# Fitting a minibinder to a leucine-rich patch on PSD3

A cysteine sits beside a run of leucines on a helical surface of Pleckstrin and Sec7 domain containing 3 (PSD3), our target. A 72-residue minibinder meets this surface with two helices. Every structure and binding outcome here comes from prediction, and none from measurement.

The target sequence: MGSTEILEKETPENLSNGTSSNVEAAKRLAKRLYQLDRFKRSDVAKHLGKNNEFSKLVAEEYLKFFDFTGMTLDQSLRYFFKAFSLVGETQERERVLIHFSNRYFYCNPDTIASQDGVHCLTCAIMLLNTDLHGHVSVDL

The starting binder: MLSKYEFVDSIVDEDIQALIRKVKRENPSLDEMKKMAKDFRKDVKEKHPEILELYKEYEKEYKKLEKEENNN

Predicted structure:
Amino acid sequence: MGSTEILEKETPENLSNGTSSNVEAAKRLAKRLYQLDRFKRSDVAKHLGKNNEFSKLVAEEYLKFFDFTGMTLDQSLRYFFKAFSLVGETQERERVLIHFSNRYFYCNPDTIASQDGVHCLTCAIMLLNTDLHGHVSVDL
Amino acid sequence: MLSKYEFVDSIVDEDIQALIRKVKRENPSLDEMKKMAKDFRKDVKEKHPEILELYKEYEKEYKKLEKEENNN
Repeated sequence: MGSTEILEKETPENLSNGTSSNVEAAKRLAKRLYQLDRFKRSDVAKHLGKNNEFSKLVAEEYLKFFDFTGMTLDQSLRYFFKAFSLVGETQERERVLIHFSNRYFYCNPDTIASQDGVHCLTCAIMLLNTDLHGHVSVDL
Repeated sequence: MLSKYEFVDSIVDEDIQALIRKVKRENPSLDEMKKMAKDFRKDVKEKHPEILELYKEYEKEYKKLEKEENNN
């Protein structure tokens, strides 16, 4: 354990850098979320959609488990949301959709001209789903 | 059953794919895409009025389930 890292005061300048330990922790959590290792499907979205840097890192690492190459946007959305339930506050769900859209664009940069375009269509599809279904899943 | 209600109904898959193909073909600006997306949602709902009636029933059941959870 590095004494310098531990003895460093928690100052705003140091917090802005992000450490390799934060990335490694995010990788470990993302792997556990993907495997549902002690997590329910309904727990996953909570870790991906929070408005903080650690949640952003976790979401980015979680999305790396998904390869959307050669898939249409609607196929990719179905594939992604088979892994967990998209629940939570509206803004939390929106952040998850942004992470999804970034990953989709990375996998398929030639299908839609920009990341913002992918996000626009993703939102349109998800809003249509809400228009037609009302709300999320009903367990039977 | 969960996949049936958790994500976009397969009944409208062709409508979604047609929108995606149109966007790829036309390469619209972001503002144009927002308008296309809004028109798309309206057009799909008009094309499939029977789906809206079905989903009104699902929405009613969902609200019952949500109330039951909130009353715990």

The binder's first helix runs past target Asp74 and Arg78, and its second lies along target Leu121, Leu128 and Leu132. Below, residues numbered under 70 are the binder's and the rest are the target's. Each candidate is built on the current lead and compared with it.

## M33L and H48L

What would you expect M33L and H48L to do to binding? Probably strengthen it greatly, the prediction says, and this candidate becomes the current lead.

Both are on the second helix. Leu33 keeps methionine's contacts with target Gly117 and Leu121 and adds Cys120. Leu48 packs against target Leu132, where histidine had no steady partner. The binder also shifts, gaining a hydrogen bond from Asp9 to His133 while Ile51 and Tyr55 leave Leu132. Better hydrophobic fit is plausible, but the credit can't be divided here.

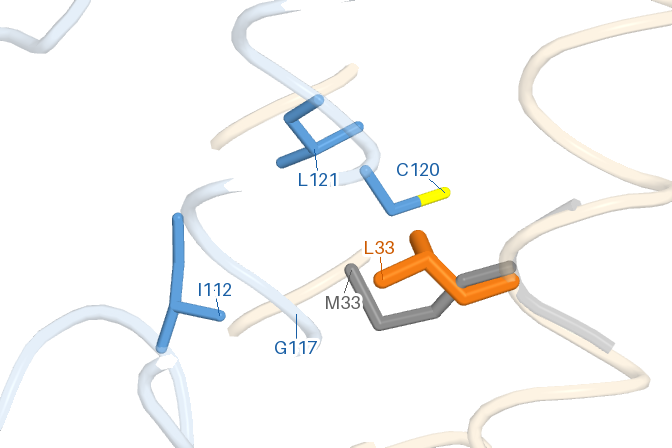
M33L beside Ile112, Gly117, Cys120 and Leu121, with the old side chain gray, the new one orange and target residues blue. These views use one predicted model apiece and draw its polar contacts as dashes; only those that persist from model to model count as bonds in the text.

## A37Y

Would swapping the current lead for the A37Y variant improve our hit? No, it is a large predicted setback.

On the second helix, Ala37 only grazes target Cys120 and Ala124. Tyrosine packs on Ala124 and hydrogen-bonds to its backbone, but binder Phe40 loses Leu128 and Lys34 loses Cys120. The ring may crowd its neighbors out.

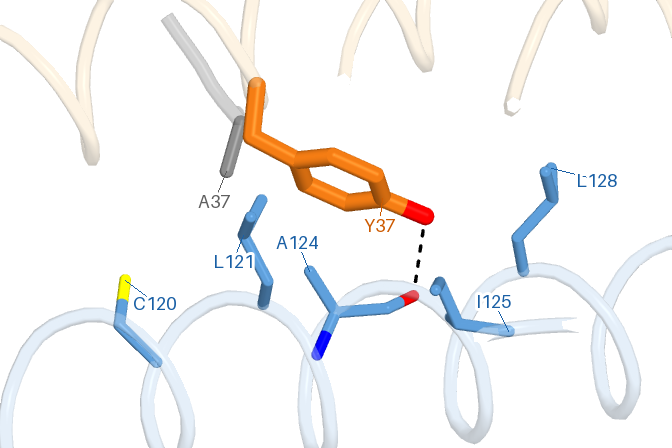
A37Y with target Cys120, Leu121, Ala124, Ile125 and Leu128.

## A37I

True or false: A37I weakens binding? True, it is modelled as much weaker.

Isoleucine reaches target Cys120, Leu121 and Ala124, while binder Arg41 loses Ala124 and Val8 loses His133. Even this smaller hydrophobic group seems too bulky for alanine's place.

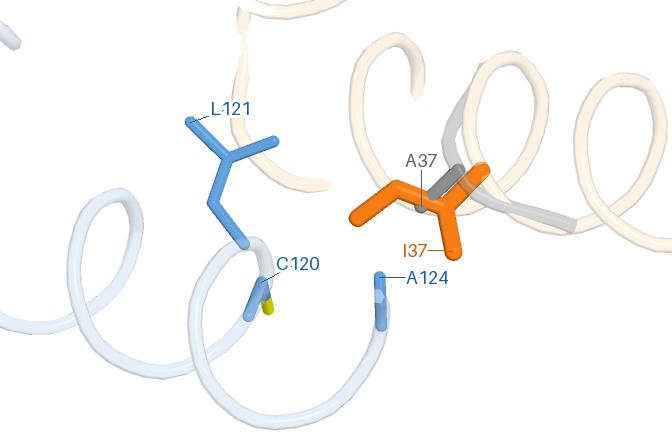
A37I with target Cys120, Leu121 and Ala124.

## L33M and F40N

Are L33M and F40N together positive, negative or null for affinity? Strongly negative, by prediction.

Met33 touches the same target residues as leucine did. Further along the second helix, polar Asn40 hardly reaches Leu128, which phenylalanine packed against. The binder shifts and loses the Asp9 bond to His133. Losing the ring is a likely cause, though neither mutation is isolated.

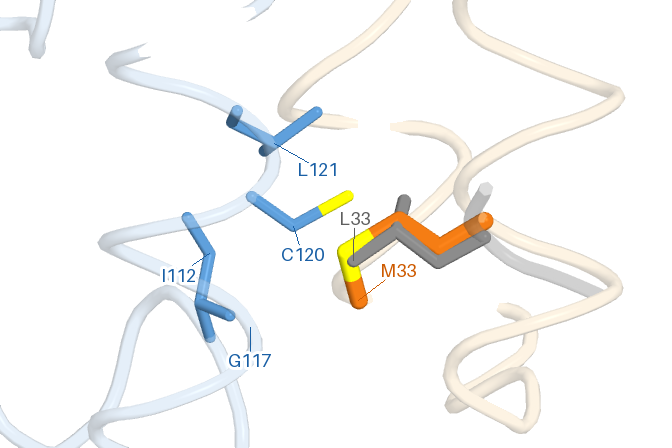
L33M with target Ile112, Gly117, Cys120 and Leu121.

## Y5R

Would you expect Y5R to help the binder engage the target? Yes, it is predicted to help, and Arg5 joins the current lead.

Near the start of the first helix, Tyr5 rests against target His133. Arginine keeps that contact and adds a hydrogen bond to Asn129. A long, flexible hydrogen-bond donor seems to suit this polar edge.

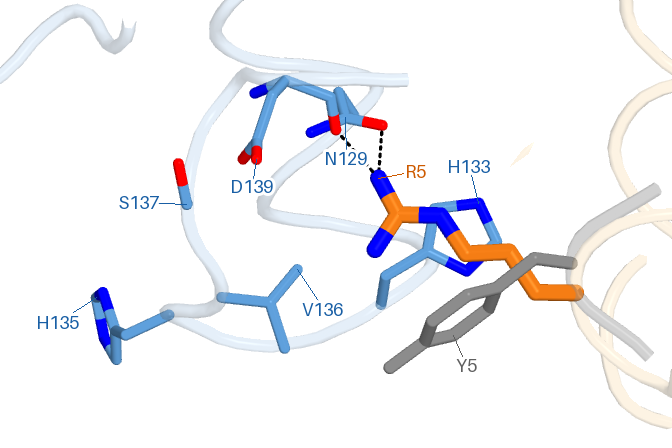
Y5R with target Asn129, His133, His135, Val136, Ser137 and Asp139.

## V12F and I16P

Do V12F and I16P affect binding? They seem to: predicted binding falls sharply.

In the current lead's first helix, Val12 packs on target Leu132, and Ile16 on Asp74, Ile125 and Leu128. The candidate finds no reliable placement on the target. Proline tends to break helices and phenylalanine is much larger than valine, so either could be responsible.

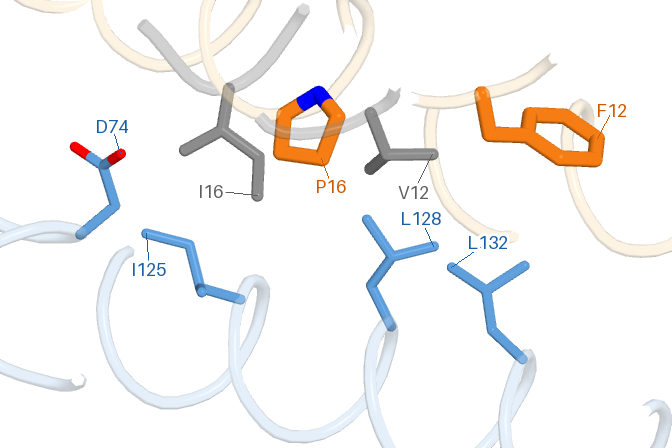
I16P and V12F with target Asp74, Ile125, Leu128 and Leu132.

## L33F and L48W

What should L33F and L48W do to binding strength? Probably weaken it a great deal, according to the model.

Phe33 keeps leucine's partners and adds target Ile112. Trp48 stays on Leu132, but binder Val12 loses that residue. Two larger rings may overfill the interface, though their effects are entangled.

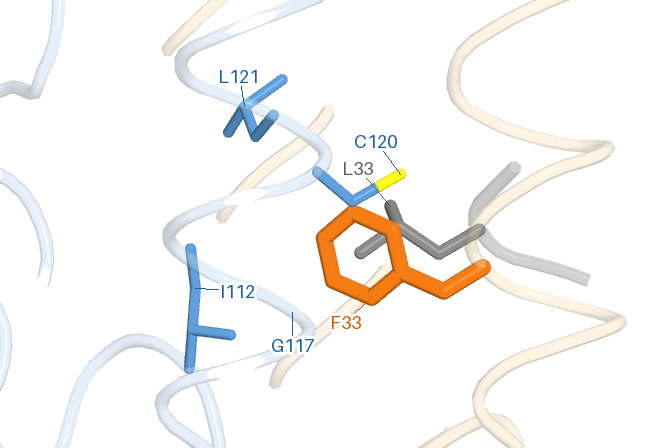
L33F with target Ile112, Gly117, Cys120 and Leu121.

## F40I

Would the F40I variant improve on the current lead? No, the computed setback is large.

Phe40 packs against target Leu128, whereas isoleucine holds no lasting contact. Binder Lys34 also loses Cys120, and Arg41 loses Ala124. Together with the asparagine variant, this suggests that the position needs phenylalanine's reach as well as its hydrophobicity.

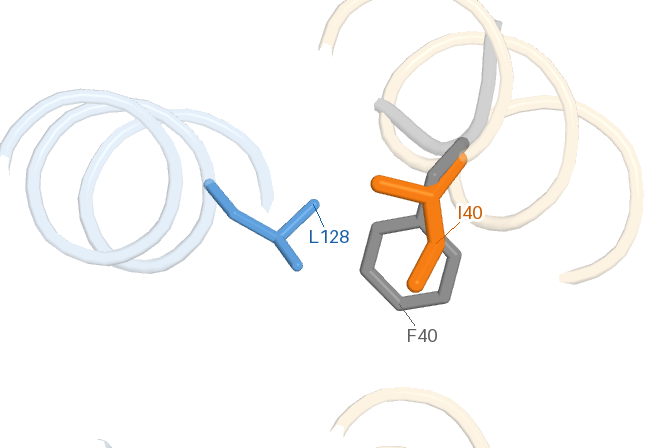
F40I with target Leu128.

## L33F

True or false: L33F alone makes a weaker binder? True, and by a wide predicted margin.

The ring retains target Gly117, Cys120 and Leu121 and adds Ile112, so the contacts don't explain the drop. Its shape may fit poorly. This mutation could account for the earlier double mutant's result, leaving Trp48's effect unknown.

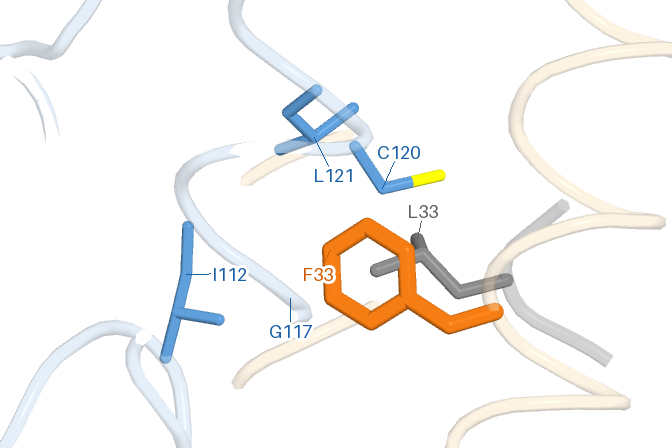
L33F with target Ile112, Gly117, Cys120 and Leu121.

## K45R

How does K45R rate for affinity: positive, negative or null? Most likely null in the model, so Lys45 stays.

Both side chains lie against target Asp131 from the second helix. Each is long and positive, which probably makes them equally suitable beside an acid.

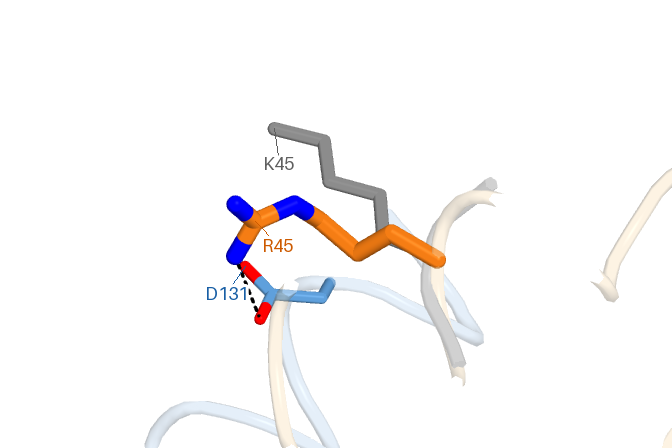
K45R with target Asp131.

## K34R

Should K34R help the binder engage? No, predicted engagement is about the same, and Lys34 is retained.

Arginine packs on target Cys120 just as lysine does. The contact may need only the hydrocarbon stem that both provide.

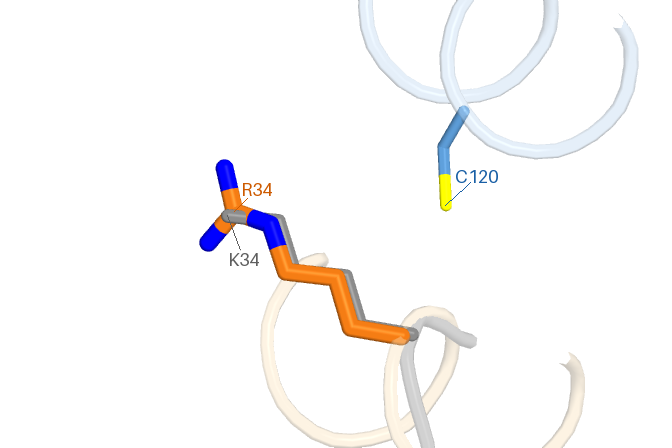
K34R with target Cys120.

## D9E and L19I

Is binding affected by D9E and L19I? It appears so: modelled binding weakens.

Both sit on the first helix. Asp9 hydrogen-bonds to target His133, while the longer glutamate merely brushes Asn129. Ile19 packs on Leu121, which leucine only grazed, but binder Leu33 loses both Leu121 and Cys120. Either loss could matter.

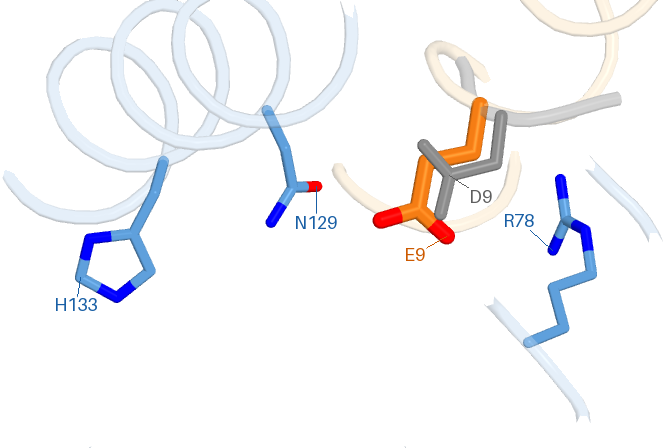
D9E with target Arg78, Asn129 and His133.

## L33K

What do you expect from L33K? Much weaker predicted binding.

Leucine's packing on target Gly117, Cys120 and Leu121 gives way to a complex that can't be modelled with confidence. Burying a charge against this nonpolar patch is probably too costly.

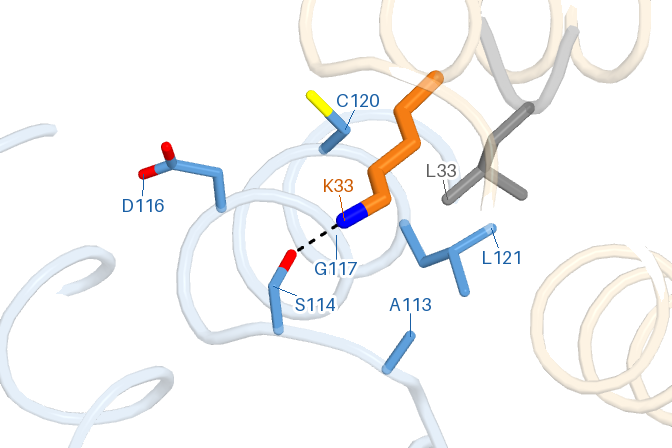
L33K with target Ala113, Ser114, Asp116, Gly117, Cys120 and Leu121.

## R5Y and L48H

Would a variant with R5Y and L48H improve our hit? No, it is predicted to be a major step back.

Tyr5 touches target Asn129 and His133 but lacks arginine's hydrogen bond. His48 drops away from Leu132, as does binder Val44. Since Y5R alone brought a more moderate gain, the size of this loss suggests that Leu48 matters too.

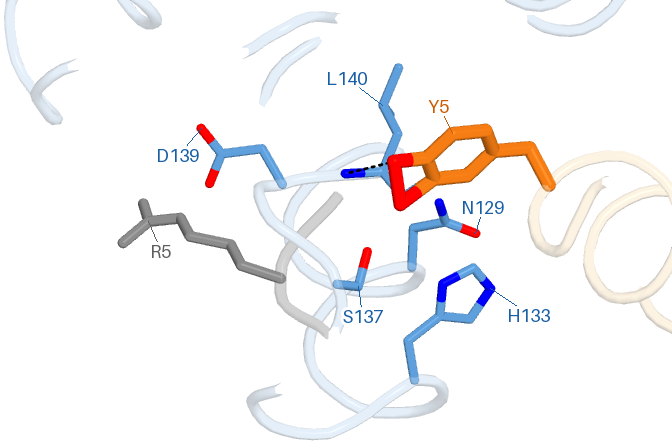
R5Y with target Asn129, His133, Ser137, Asp139 and Leu140, the old binder laid onto the new pose.

## K34M and A37Y

True or false: K34M with A37Y weakens binding? True, the computed loss is large.

Met34 keeps lysine's contact with target Cys120. Tyr37 again bonds to the backbone of Ala124, while binder Arg41 loses Ala124 and Val44 loses Leu132. Tyrosine's earlier result makes it the likelier cause.

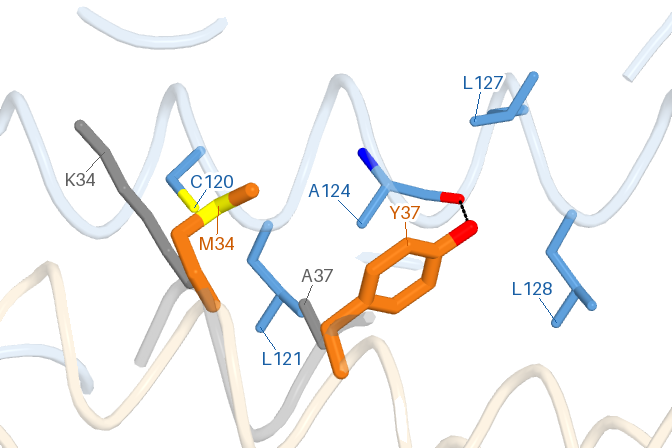
A37Y and K34M with target Cys120, Leu121, Ala124, Leu127 and Leu128.

## R41A

Is R41A positive, negative or null for affinity? Very negative, in the prediction.

From the second helix, Arg41 packs on target Ala124 and Leu127 and forms a salt bridge with Asp131. Alanine gives all that up and just skims Leu128. Binder Lys45 takes over the salt bridge, apparently without making up the loss.

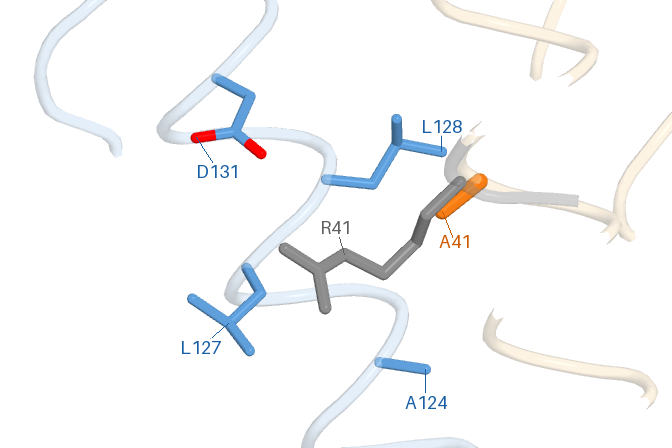
R41A with target Ala124, Leu127, Leu128 and Asp131.

## R41L

Would R41L help engagement? No, it is expected to hinder it, though less than alanine does.

Leucine packs on target Ala124 and Leu128 but gives up Leu127 and the bridge to Asp131, which again passes to binder Lys45. The comparison suggests that arginine contributes through both its stem and its charged tip.

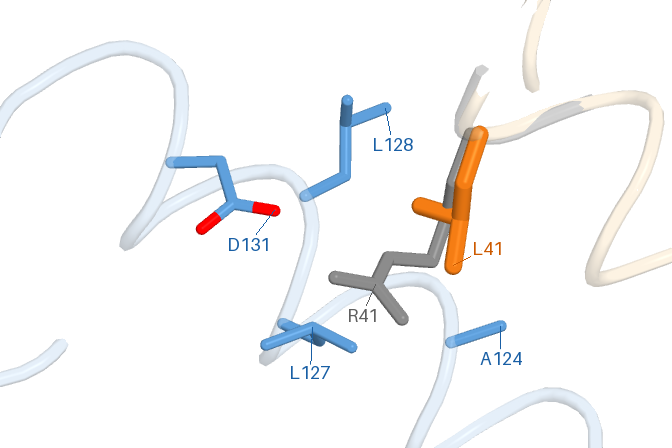
R41L with target Ala124, Leu127, Leu128 and Asp131.

## Q17E

Does Q17E affect binding? It seems to: predicted binding improves, and this candidate becomes the current lead.

On the first helix, Gln17 hydrogen-bonds to target Asp74. Glutamate bonds to the loop residue Thr72 instead and packs against both. That puts two negative charges close together, but the new bond and packing may outweigh the repulsion.

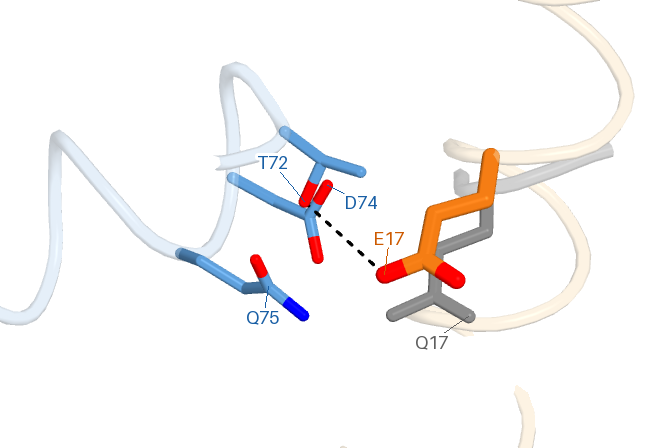
Q17E with target Thr72, Asp74 and Gln75.

## A37Y with Glu17 in place

What would A37Y do to binding on this background? Probably weaken it severely, the model says.

Tyrosine packs on target Ala124, which alanine only grazed, this time without the backbone bond. Binder Arg41 loses Ala124 and Leu128, and Val44 loses Leu132. Crowding is again the likely explanation.

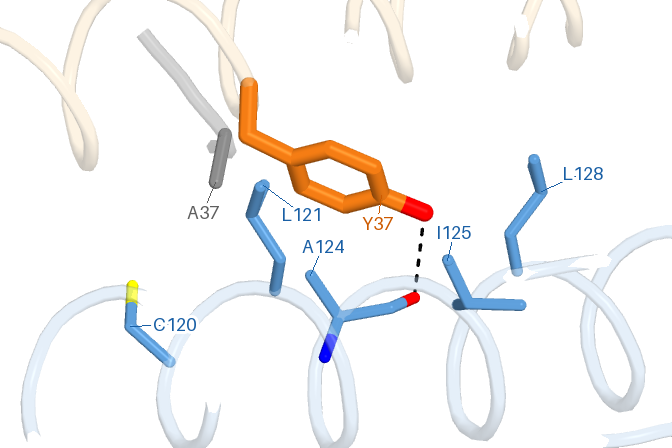
A37Y with target Cys120, Leu121, Ala124, Ile125 and Leu128.

## The resulting design

The best design overall carries Y5R, Q17E, M33L and H48L. It is predicted to bind far better than the start, with a confidently modelled interface.

Its sequence: MLSKREFVDSIVDEDIEALIRKVKRENPSLDELKKMAKDFRKDVKEKLPEILELYKEYEKEYKKLEKEENNN

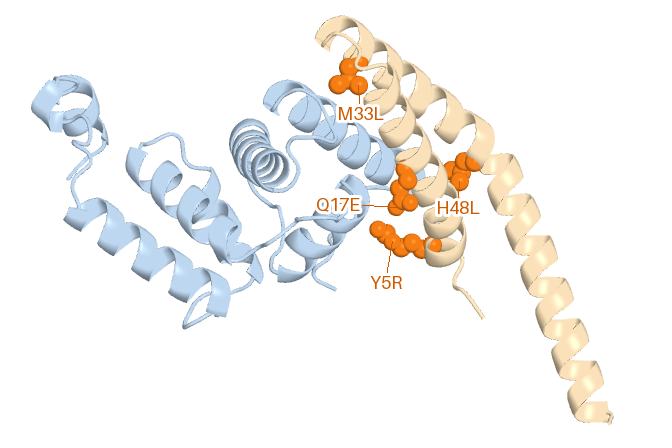
The final complex, with the target pale blue, the binder pale orange and side chains that differ from the start as orange spheres.

## What this target wants

The predictions favor a closely fitted hydrophobic core: binder Leu33 against target Gly117, Cys120 and Leu121, Phe40 against Leu128, and Leu48 against Leu132. Val12, Ile16 and Val44 add packing, though none was varied alone. Position 37 does best as a small alanine.

Around that core, they favor Arg41 lying across target Ala124, Leu127 and Leu128 to pair with Asp131, Glu17 bonding to Thr72, and Arg5 beside His133, although its bond to Asn129 is absent from the final model. Asp9 and Asp13 both pair with target Arg78. Binder positions 34 and 45 accept lysine or arginine.

The predictions argue against bulk at 37, phenylalanine or lysine at 33, shorter side chains at 40 or 41, and probably proline within the first helix. On this surface, a side chain that touches more of the target often fares worse, so check what its neighbors lose.